The target is protein GrpE from the Parcubacteria group, possibly a single domain of it: MDEPEIIEAELENGSPPDPIEKLNTLKEKLKAIEEEKKQYLEGWQRAKADLINSRRDEERKMSDWRGMIENQVILEFMPVLDSFEIALKHRHEPPMPEDSMRGFQLIYAQLLDTLRRLGVQPIKTKNEMFDPAFHEAIEEIETDAPSGRIIEEIQKGYRRGEVLLRPARVKVAK

The starting binder is an antibody Fv: VH: EVQLQQSGAEVVRSGASVKLSCTASGFSFTRLVIHWVKQRPEKGLEWIGWILNEWLSKYVPKFQGKATMTADTSSNTAYLQLSSLTSEDTAVYYCNAWDLESSSTPAYWGQGTLVTVSA VL: DIVMTQSQKFMSTSVGDRVSITCKASQNVGSYVAWYQQKPGQSPKLMIYSASTRYTGVPDRFTGSGSGTDFTLTISNMQSEDLADYFCQQSYSSYYTFGAGTKLELK

Predicted complex (target, then binder):
């Protein structure tokens, strides 16, 4: 592509080149070189724009992937939260003395502070109507409450910003 | 040092609901456990349950369905809602705070809120 | 539920007397018992926890004793400011319960 045509004097053939023909040949080569230069410039500008766009796309993909991995890691801790809630709410025999209860409450509070800093929030169920965007109905119960009212939370649900990590599992009024 | 301020006395009709408040000062609310206690002269003190911030609460079985505990961490306030009120719900209601970071038994009590249920 | 029974609802006493208030648990609660004092128009105040440990600021004349099922709050050299209701409470179970109270009155 960058191999310029070398114009040599043709004296070896016994005739000097026609000056007008040589000038026209140079003009044609100059025009071709200018056109080639323009094409390279346009190609460079396009490649530069493509690189900028590619970097932007890579940054967006990395951010999205990081968010997905973080949500998956956080989700793996939900069974630990469920176990703490069982231990704290439904402790049976043997009894849990006050000092043991306070110890578990402290550890649970520390865990919740960490989750809160990561943007994790519980799904609201108290005095709420069933919403399939956030809740999973496990059982319908005949009661005096309005149809679709959440009666009991069986398993706590969680969200992180706009992302549902896990729906709340609830019993609803029939 | 630590103070719990409860909402004022309430007079409410039978069958209605009431919502009481308990605001903490001088503490980090996220490390407080708020207990609720009911007191009637003839029945003494009855523990209702506890709430740990906005996330977790535990109730004595007899108060499940009657009492609903909530909290608002941004205002350092715990709430007790009593539903389907009857004359049996006429009582003074206390909040009590347990600082989870303290190694001693906590003893911080609110001043109490009288709830009177009228026919 | 663990029932905390204070058999004496009222006790008549005089300044300077030694007073013993009893509390019986329906099952073994170890030493997970607290004693509260309540004066008219006031919230309860913690006096004794872990059956025998005085809370900060509680006068030495208040002594808690007992373990298992039988607990006693003893006030030596009774003072007029000690006239109040006294409640025991167990914290052995995650469902706390209180005694019905014992009211100290002047003779």
């Amino acid at each position: 592509m960058d191999e310029p045509e070398i114009i040599e004097a043709e004296l070896e053939n016994g005739s000097p080149p026609d000056p007008i023909e040589k000038l026209n040949t140079l003009k044609e080569k100059l025009k071709a070189i200018e056109e080639e230069k323009k094409q390279y410039l346009e190609g460079w500008q396009r490649a530069k724009a493509d690189l900028i766009n590619s970097r932007r796309d890579e940054e967006r993909k990395m951010s999205d992937w990081r968010g997905m991995i973080e949500n998956q890691v956080i989700l793996e801790f939900m069974p630990v939260l469920d176990s703490f809630e069982i231990a704290l709410k439904h402790r049976h025999e043997p009894p849990m003395p006050e000092d043991s209860m306070r110890g578990f409450q402290l550890i649970y509070a520390q865990l919740l502070d960490t989750l809160r800093r990561l943007g994790v929030q519980p799904i609201k169920t108290k005095n709420e109507m069933f919403d399939p965007a956030f809740h999973e109905a496990i059982e319908e119960i005949e009661t005096d409450a309005p149809s679709g009212r959440i009666i009991e939370e069986i398993q706590k649900g969680y969200r992180r910003g706009e992302v549902l990590l896990r729906p709340a599992r609830v019993k609803v009024a029939k | 040092e630590v103070q719990l301020q409860q909402s004022g006395a309430e007079v409410v009709r039978s069958g209605a609901s009431v919502k009481l408040s308990c605001t903490a000062s001088g503490f980090s609310f996220t490390r407080l456990v708020i207990h609720w206690v009911k007191q009637r002269p003839e029945k003494g003190l009855e523990w209702i349950g506890w709430i740990l911030n906005e996330w977790l609460s535990k109730y004595v079985p007899k108060f499940q369905g009657k009492a609903t505990m909530t909290a608002d961490t941004s205002s350092n306030t715990a709430y007790l809602q009593l539903s389907s009120l009857t004359s049996e719900d006429t009582a003074v209601y206390y909040c009590n705070a347990w600082d989870l970071e303290s190694s001693s038994t906590p003893a911080y009590w609110g001043q109490g809120t009288l709830v009177t249920v009228s026919a | 539920d663990i029932v905390m029974t204070q058999s004496q609802k009222f006790m008549s006493t005089s300044v300077g007397d030694r007073v013993s208030i009893t509390c019986k648990a329906s099952q073994n609660v170890g030493s997970y018992v607290a004693w509260y004092q309540q004066k008219p128009g006031q919230s309860p105040k913690l006096m004794i926890y872990s059956a025998s440990t005085r809370y900060t600021g509680v006068p030495d004349r208040f002594t808690g004793s007992g373990s298992g099922t039988d607990f006693t709050l003893t006030i030596s050299n009774m003072q007029s400011e000690d006239l109040a209701d006294y409640f025991c409470q167990q914290s052995y179970s995650s469902y706390y319960t209180f005694g019905a109270g014992t009211k100290l009155e002047l003779k």

The site is mostly helical. CDR-H2 lies across GrpE's L88, Y108 and L112 and reaches the strand residues P122 and Y158. CDR-H3 sits by GrpE's R102, and the VL loops meet the stretch from P95 to D99. Binder residues are marked VH or VL, unmarked residues are GrpE's, and numbering is sequential along each chain. All structures and binding effects here are computed predictions, not experimental findings.

Here's my read on VH E101I/VL S94T: probably a large loss in predicted affinity. VH E101 only grazes L106, as VL S94 does R91, M96 and M101, yet the mutant cannot be placed reliably. Such faint contacts don't explain the result.

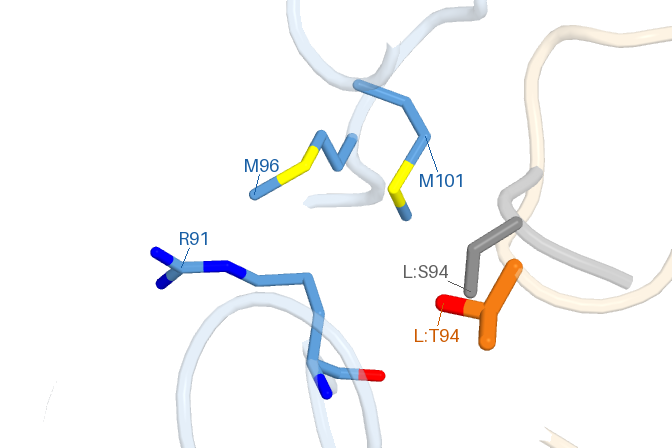
VL S94T is overlaid on the earlier pose, with the old side chain gray, the new one orange and GrpE's R91, M96 and M101 blue. In every panel, a dashed line is a polar contact in that particular model; the text goes by what most predictions agree on, which may be fewer bonds.

If I had to sum up the prediction for VH K58I/VL Y92K, it'd be much worse. In the baseline, VH K58 rests against K89 and VL Y92 against P95 and P97. The mutant has no dependable pose. Losing an aromatic ring against the prolines is a plausible cause, though neither change is tested alone.

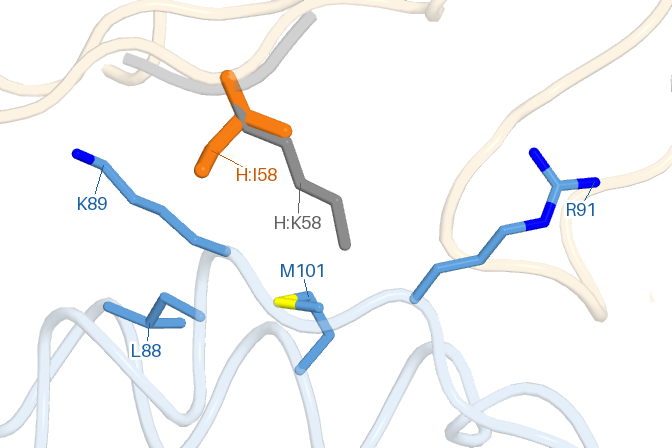
VH K58I is shown with GrpE's L88, K89, R91 and M101.

With VH N53Q/W98Y, predicted affinity increases. VH N53 hardly reaches L112 and R116, while glutamine, one carbon longer, packs against L112 and hydrogen-bonds to D113 and R116. In CDR-H3, tyrosine keeps the tryptophan's packing against R102 but not E98. The added reach may explain the gain, and both changes enter the baseline.

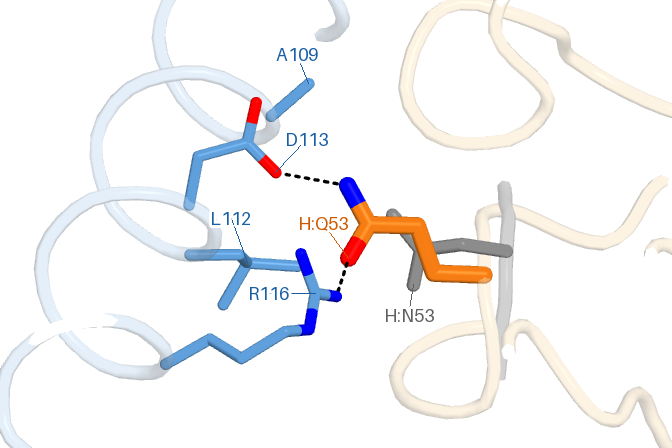
VH N53Q is shown with GrpE's A109, L112, D113 and R116.

My read on VH L100F/VL Y96F is a large predicted loss. VH L100 fits against R102, Q105 and L106 on the helix, while VL Y96 just brushes E98. No convincing pose emerges. The ring may be too bulky for the leucine's place, though the lost VL hydroxyl could also matter.

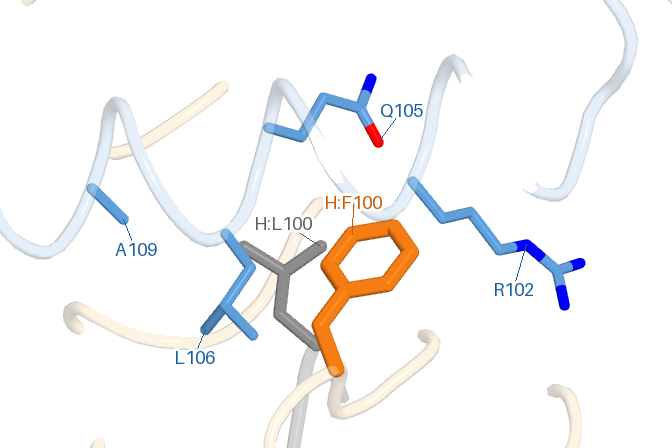
VH L100F is shown with GrpE's R102, Q105, L106 and A109.

In short, VH Q53Y/W55L is predicted to be far worse. It replaces the glutamine bonded to D113 and R116, along with a tryptophan spanning L112, L115, P122 and Y158. Leucine probably cannot cover so broad a hydrophobic patch, but the mutant's placement is too uncertain to tell.

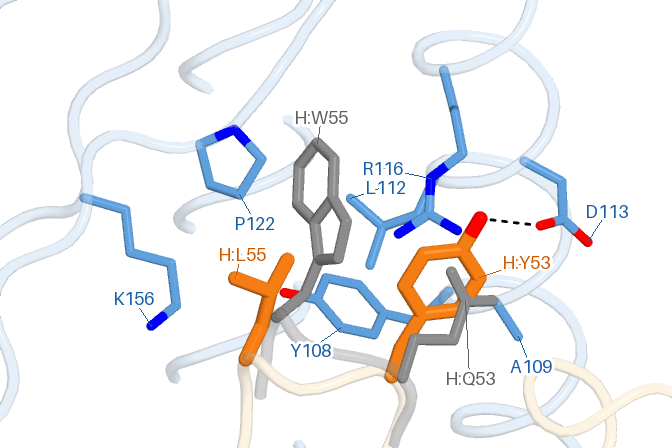
VH Q53Y/W55L is shown with GrpE's L112, D113, R116, P122 and K156.

With VH Q53F/K58F, affinity is expected to decrease. VH F53 lies against Y108, A109 and L112 but cannot hydrogen-bond to D113 and R116. VH F58 still meets K89 but loses the lysine's bonds to the L88 and H90 backbone. Nearby, VH L52 loses packing, and VH W55 trades its backbone bond to K156 for a bond to Y108. The new contacts apparently don't repay these losses.

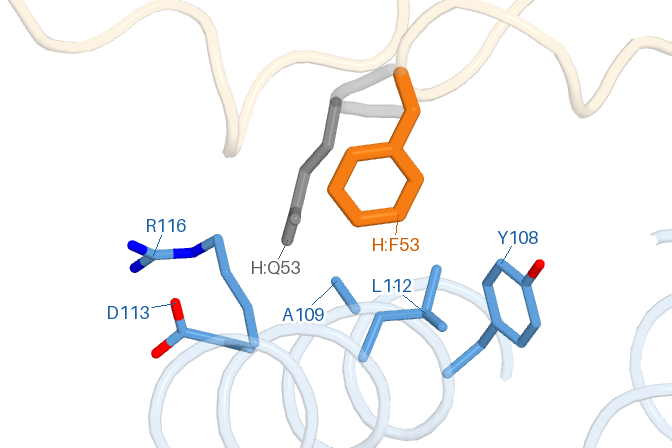
VH Q53F is shown with GrpE's Y108, A109, L112, D113 and R116.

Here's my read on VH S57Q/VL S91K: probably no real difference in computed affinity. VL K91 swaps a hydrogen bond to E98 for a salt bridge and keeps the backbone pairing. Meanwhile, VH positions 57 and 69 lose their hydrogen bonds to K126. The effects may cancel, and the baseline stands.

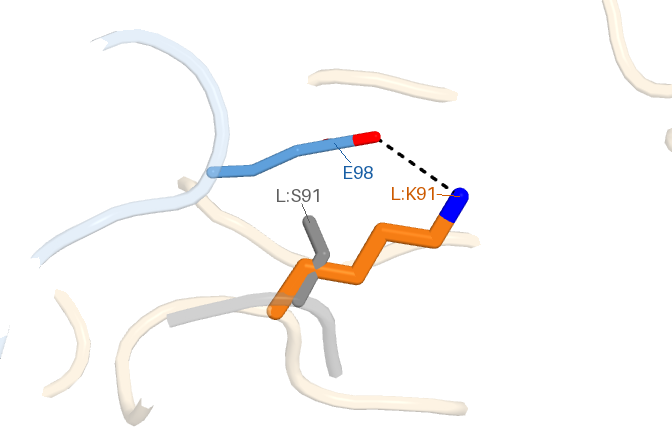
VL S91K is shown with GrpE's E98.

In a word, the prediction for VH L56I/VL S94E is better. Isoleucine keeps the leucine's neighbors, E85, L88, K89 and Y108. Where VL S94 only skims the target, the longer glutamate hydrogen-bonds to the backbone of H92 and M96, and VL S93 now meets P95. A carboxylate suits a loop's exposed backbone NH groups, which may account for the gain. Both changes join the baseline.

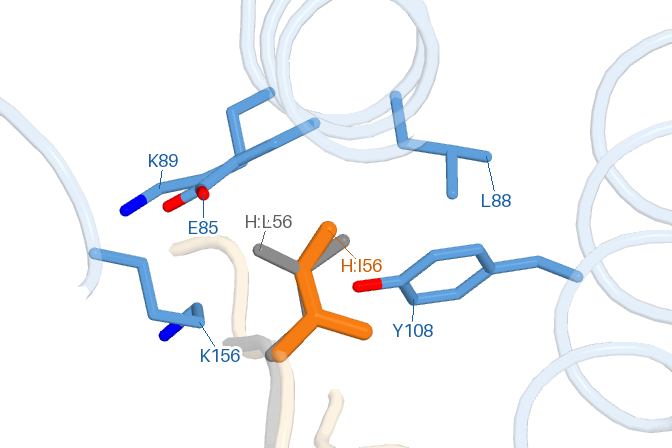
VH L56I is shown with GrpE's E85, L88, K89 and Y108.

With VH L52F/W55Y, modelled affinity falls sharply. VH L52 sits against the small A109, and VH W55 covers L112, L115, V120, Q121, P122 and Y158. The mutant finds no trustworthy pose. Phenylalanine may crowd the helix, tyrosine may cover too little of the patch, or both.

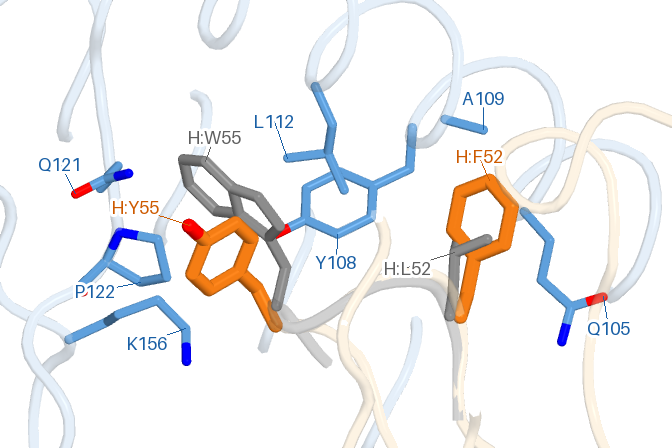
VH L52F/W55Y is overlaid on the earlier pose beside GrpE's Y108, A109, L112 and P122.

I read VL Y92F/Y95L as a loss in predicted affinity. The new side chains keep their respective partners, P95 and R91, but VL S91 loses its backbone pairing with E98 and VH W50 leaves Q105. A small shift of CDR-L3 could be responsible, though contacts gained elsewhere leave the cause unclear.

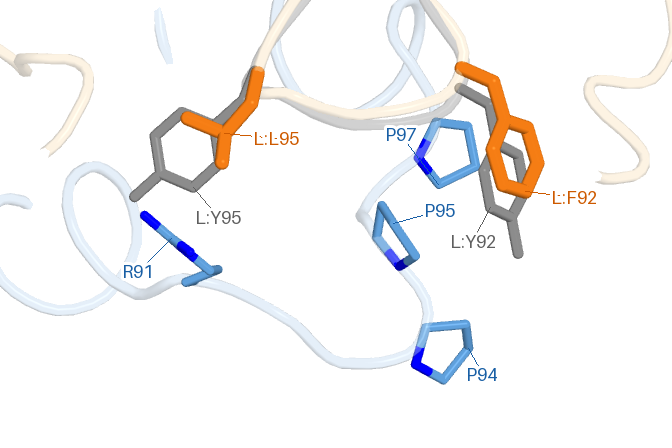
VL Y92F/Y95L is shown with GrpE's R91, P94, P95 and P97.

If I had to sum up VH E54W/I56A, it'd be a far worse prediction. VH E54 forms a salt bridge with R116, and VH I56 fills the space among E85, L88, K89 and Y108. The mutant cannot be positioned with confidence, plausibly because it gives up both a charge pair and hydrophobic bulk.

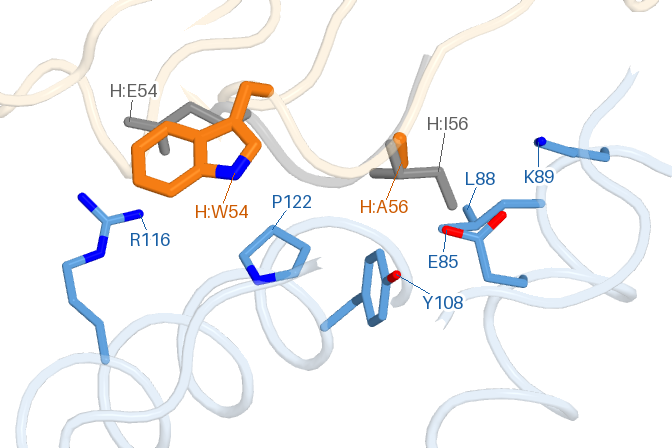
VH E54W/I56A is shown with GrpE's E85, L88, K89, Y108 and R116.

With VH W50Y/VL S93F, affinity is expected to drop steeply. VH W50 lies against L88 and Q105, and VL S93 against P95. The modelled complex becomes unreliable. Tyrosine might leave a gap, or phenylalanine might crowd the target's loop.

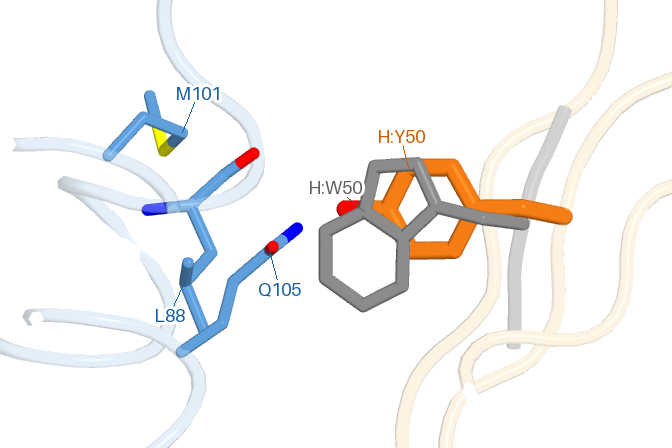
VH W50Y is shown with GrpE's L88, M101 and Q105.

Here's my read on VH K58S/VL S93D: probably a gain in predicted affinity. VH S58 stays against K89 but gives up the bonds to the L88 and H90 backbone. VL D93 exchanges contact with P95 for a salt bridge to R91, which VL D1 and VL E94 now engage too. A more negative binder surface likely suits this basic stretch, and both changes pass into the baseline.

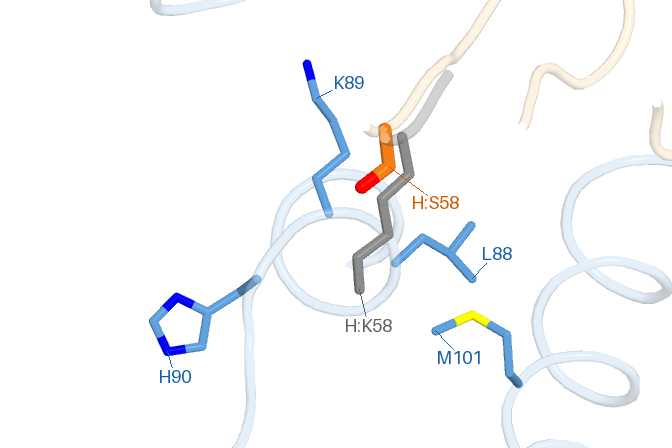
VH K58S is shown with GrpE's L88, K89, H90 and M101.

In a word, VH S103E/S104P is predicted to be neutral. Neither CDR-H3 serine holds a steady contact in the baseline. The glutamate only brushes R102, the proline's backbone hydrogen-bonds to it, and VH Y98 and VH T105 gain bonds to Q105 and E98 respectively. These additions bring no clear benefit, and the changes are not kept.

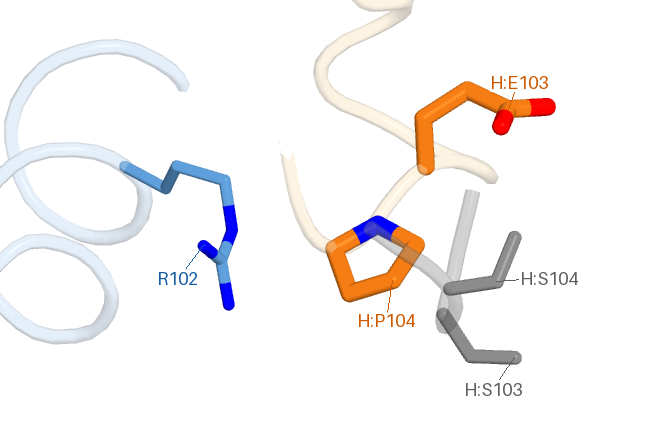
VH S103E/S104P is shown with GrpE's R102.

With VH D99N/S104P, computed affinity stays about the same. Both positions go from no lasting contact to a glancing one with R102, which suggests they are peripheral. The baseline is unchanged.

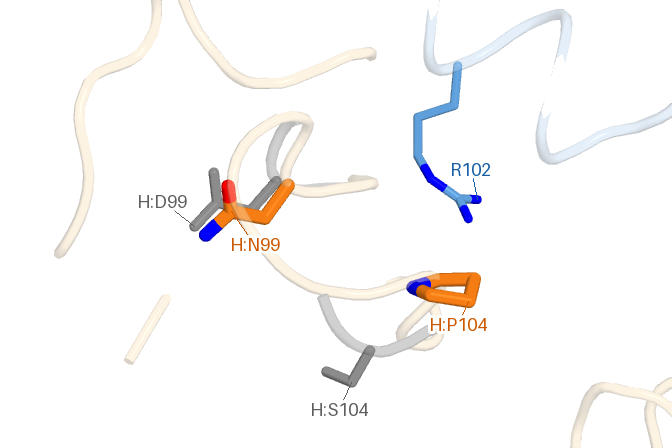
VH D99N/S104P is shown with GrpE's R102.

My read on VH S103E/VL Y32H is no real predicted difference. VH position 103 still has no steady partner. VL Y32 packs against P97 and D99 and hydrogen-bonds to D99, whereas histidine bonds to E98. VL S91 loses its backbone pairing with E98, perhaps offset by VH Q53 bonding to D113 and VH E54 pairing with R116. Neither change is kept.

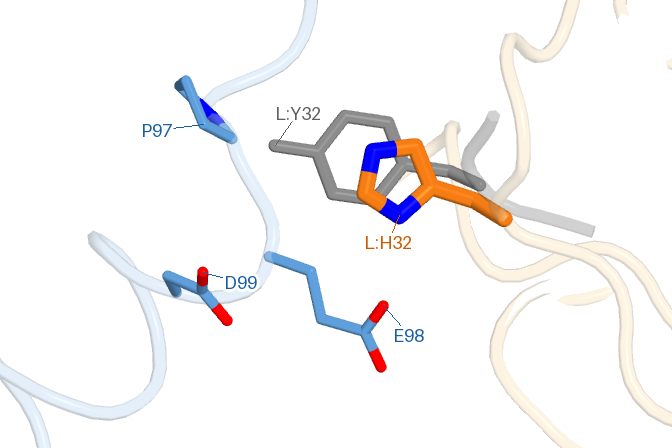
VL Y32H is shown with GrpE's P97, E98 and D99.

Summed up, the prediction for VH W55D/VL Y96N is much worse. Aspartate keeps the backbone bond to K156 and adds a salt bridge there, but of the tryptophan's broad packing only P122 remains. VL position 96 grazes E98 either way, while VL S91 loses its backbone pairing. Uncovering the hydrophobic patch is the likeliest cost.

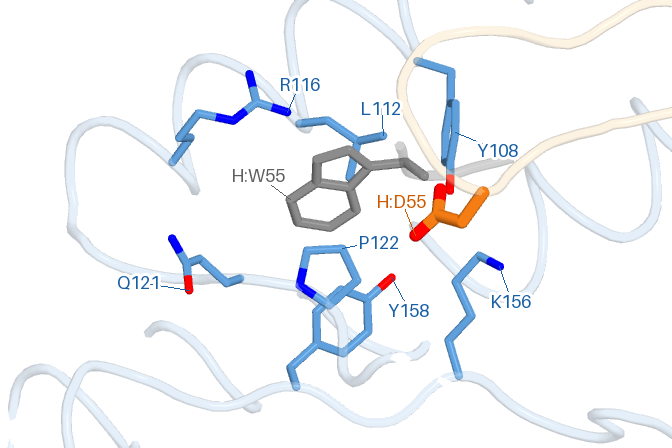
VH W55D is shown with GrpE's L112, Q121, P122, K156 and Y158.

The best design carries VH N53Q/L56I/K58S/W98Y and VL S93D/S94E. It has a confidently modelled interface and is predicted to bind far better than the start: VH: EVQLQQSGAEVVRSGASVKLSCTASGFSFTRLVIHWVKQRPEKGLEWIGWILQEWISSYVPKFQGKATMTADTSSNTAYLQLSSLTSEDTAVYYCNAYDLESSSTPAYWGQGTLVTVSA VL: DIVMTQSQKFMSTSVGDRVSITCKASQNVGSYVAWYQQKPGQSPKLMIYSASTRYTGVPDRFTGSGSGTDFTLTISNMQSEDLADYFCQQSYDEYYTFGAGTKLELK

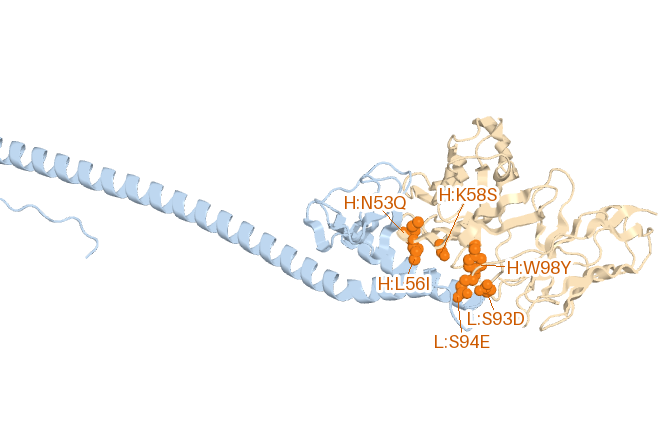
The final complex shows GrpE in pale blue and the binder in pale orange, with side chains that differ from the start as orange spheres.

Because the changes come in pairs, preferences at single positions are inferences. The predictions favor a hydrophobic center in CDR-H2: VH W55 over the patch around L112, P122 and Y158, VH W50 against L88, and aliphatic side chains at VH 52 and 56. In CDR-H3, VH L100 and VH Y98 continue the packing around R102.

Around that center, they favor polar groups that reach their partners: glutamine at VH 53 for R116, aspartate at VL 93 for R91, and glutamate at VL 94 for the H92 and M96 backbone. A small serine suffices at VH 58. The best design also keeps VH R31 paired with D113, VL S91 bonded to E98, and tyrosines at VL 32, 92 and 95 along the stretch from R91 to D99.

The predictions disfavor shrinking either CDR-H2 tryptophan, cutting VH 56 to alanine, putting aromatic rings at VH 52, 53, 54 or 100, and replacing the CDR-L3 tyrosines. The changes tried at VH 99, 103 and 104 make little difference, but sparse contact does not make a position safe to change, as VH E101I/VL S94T shows.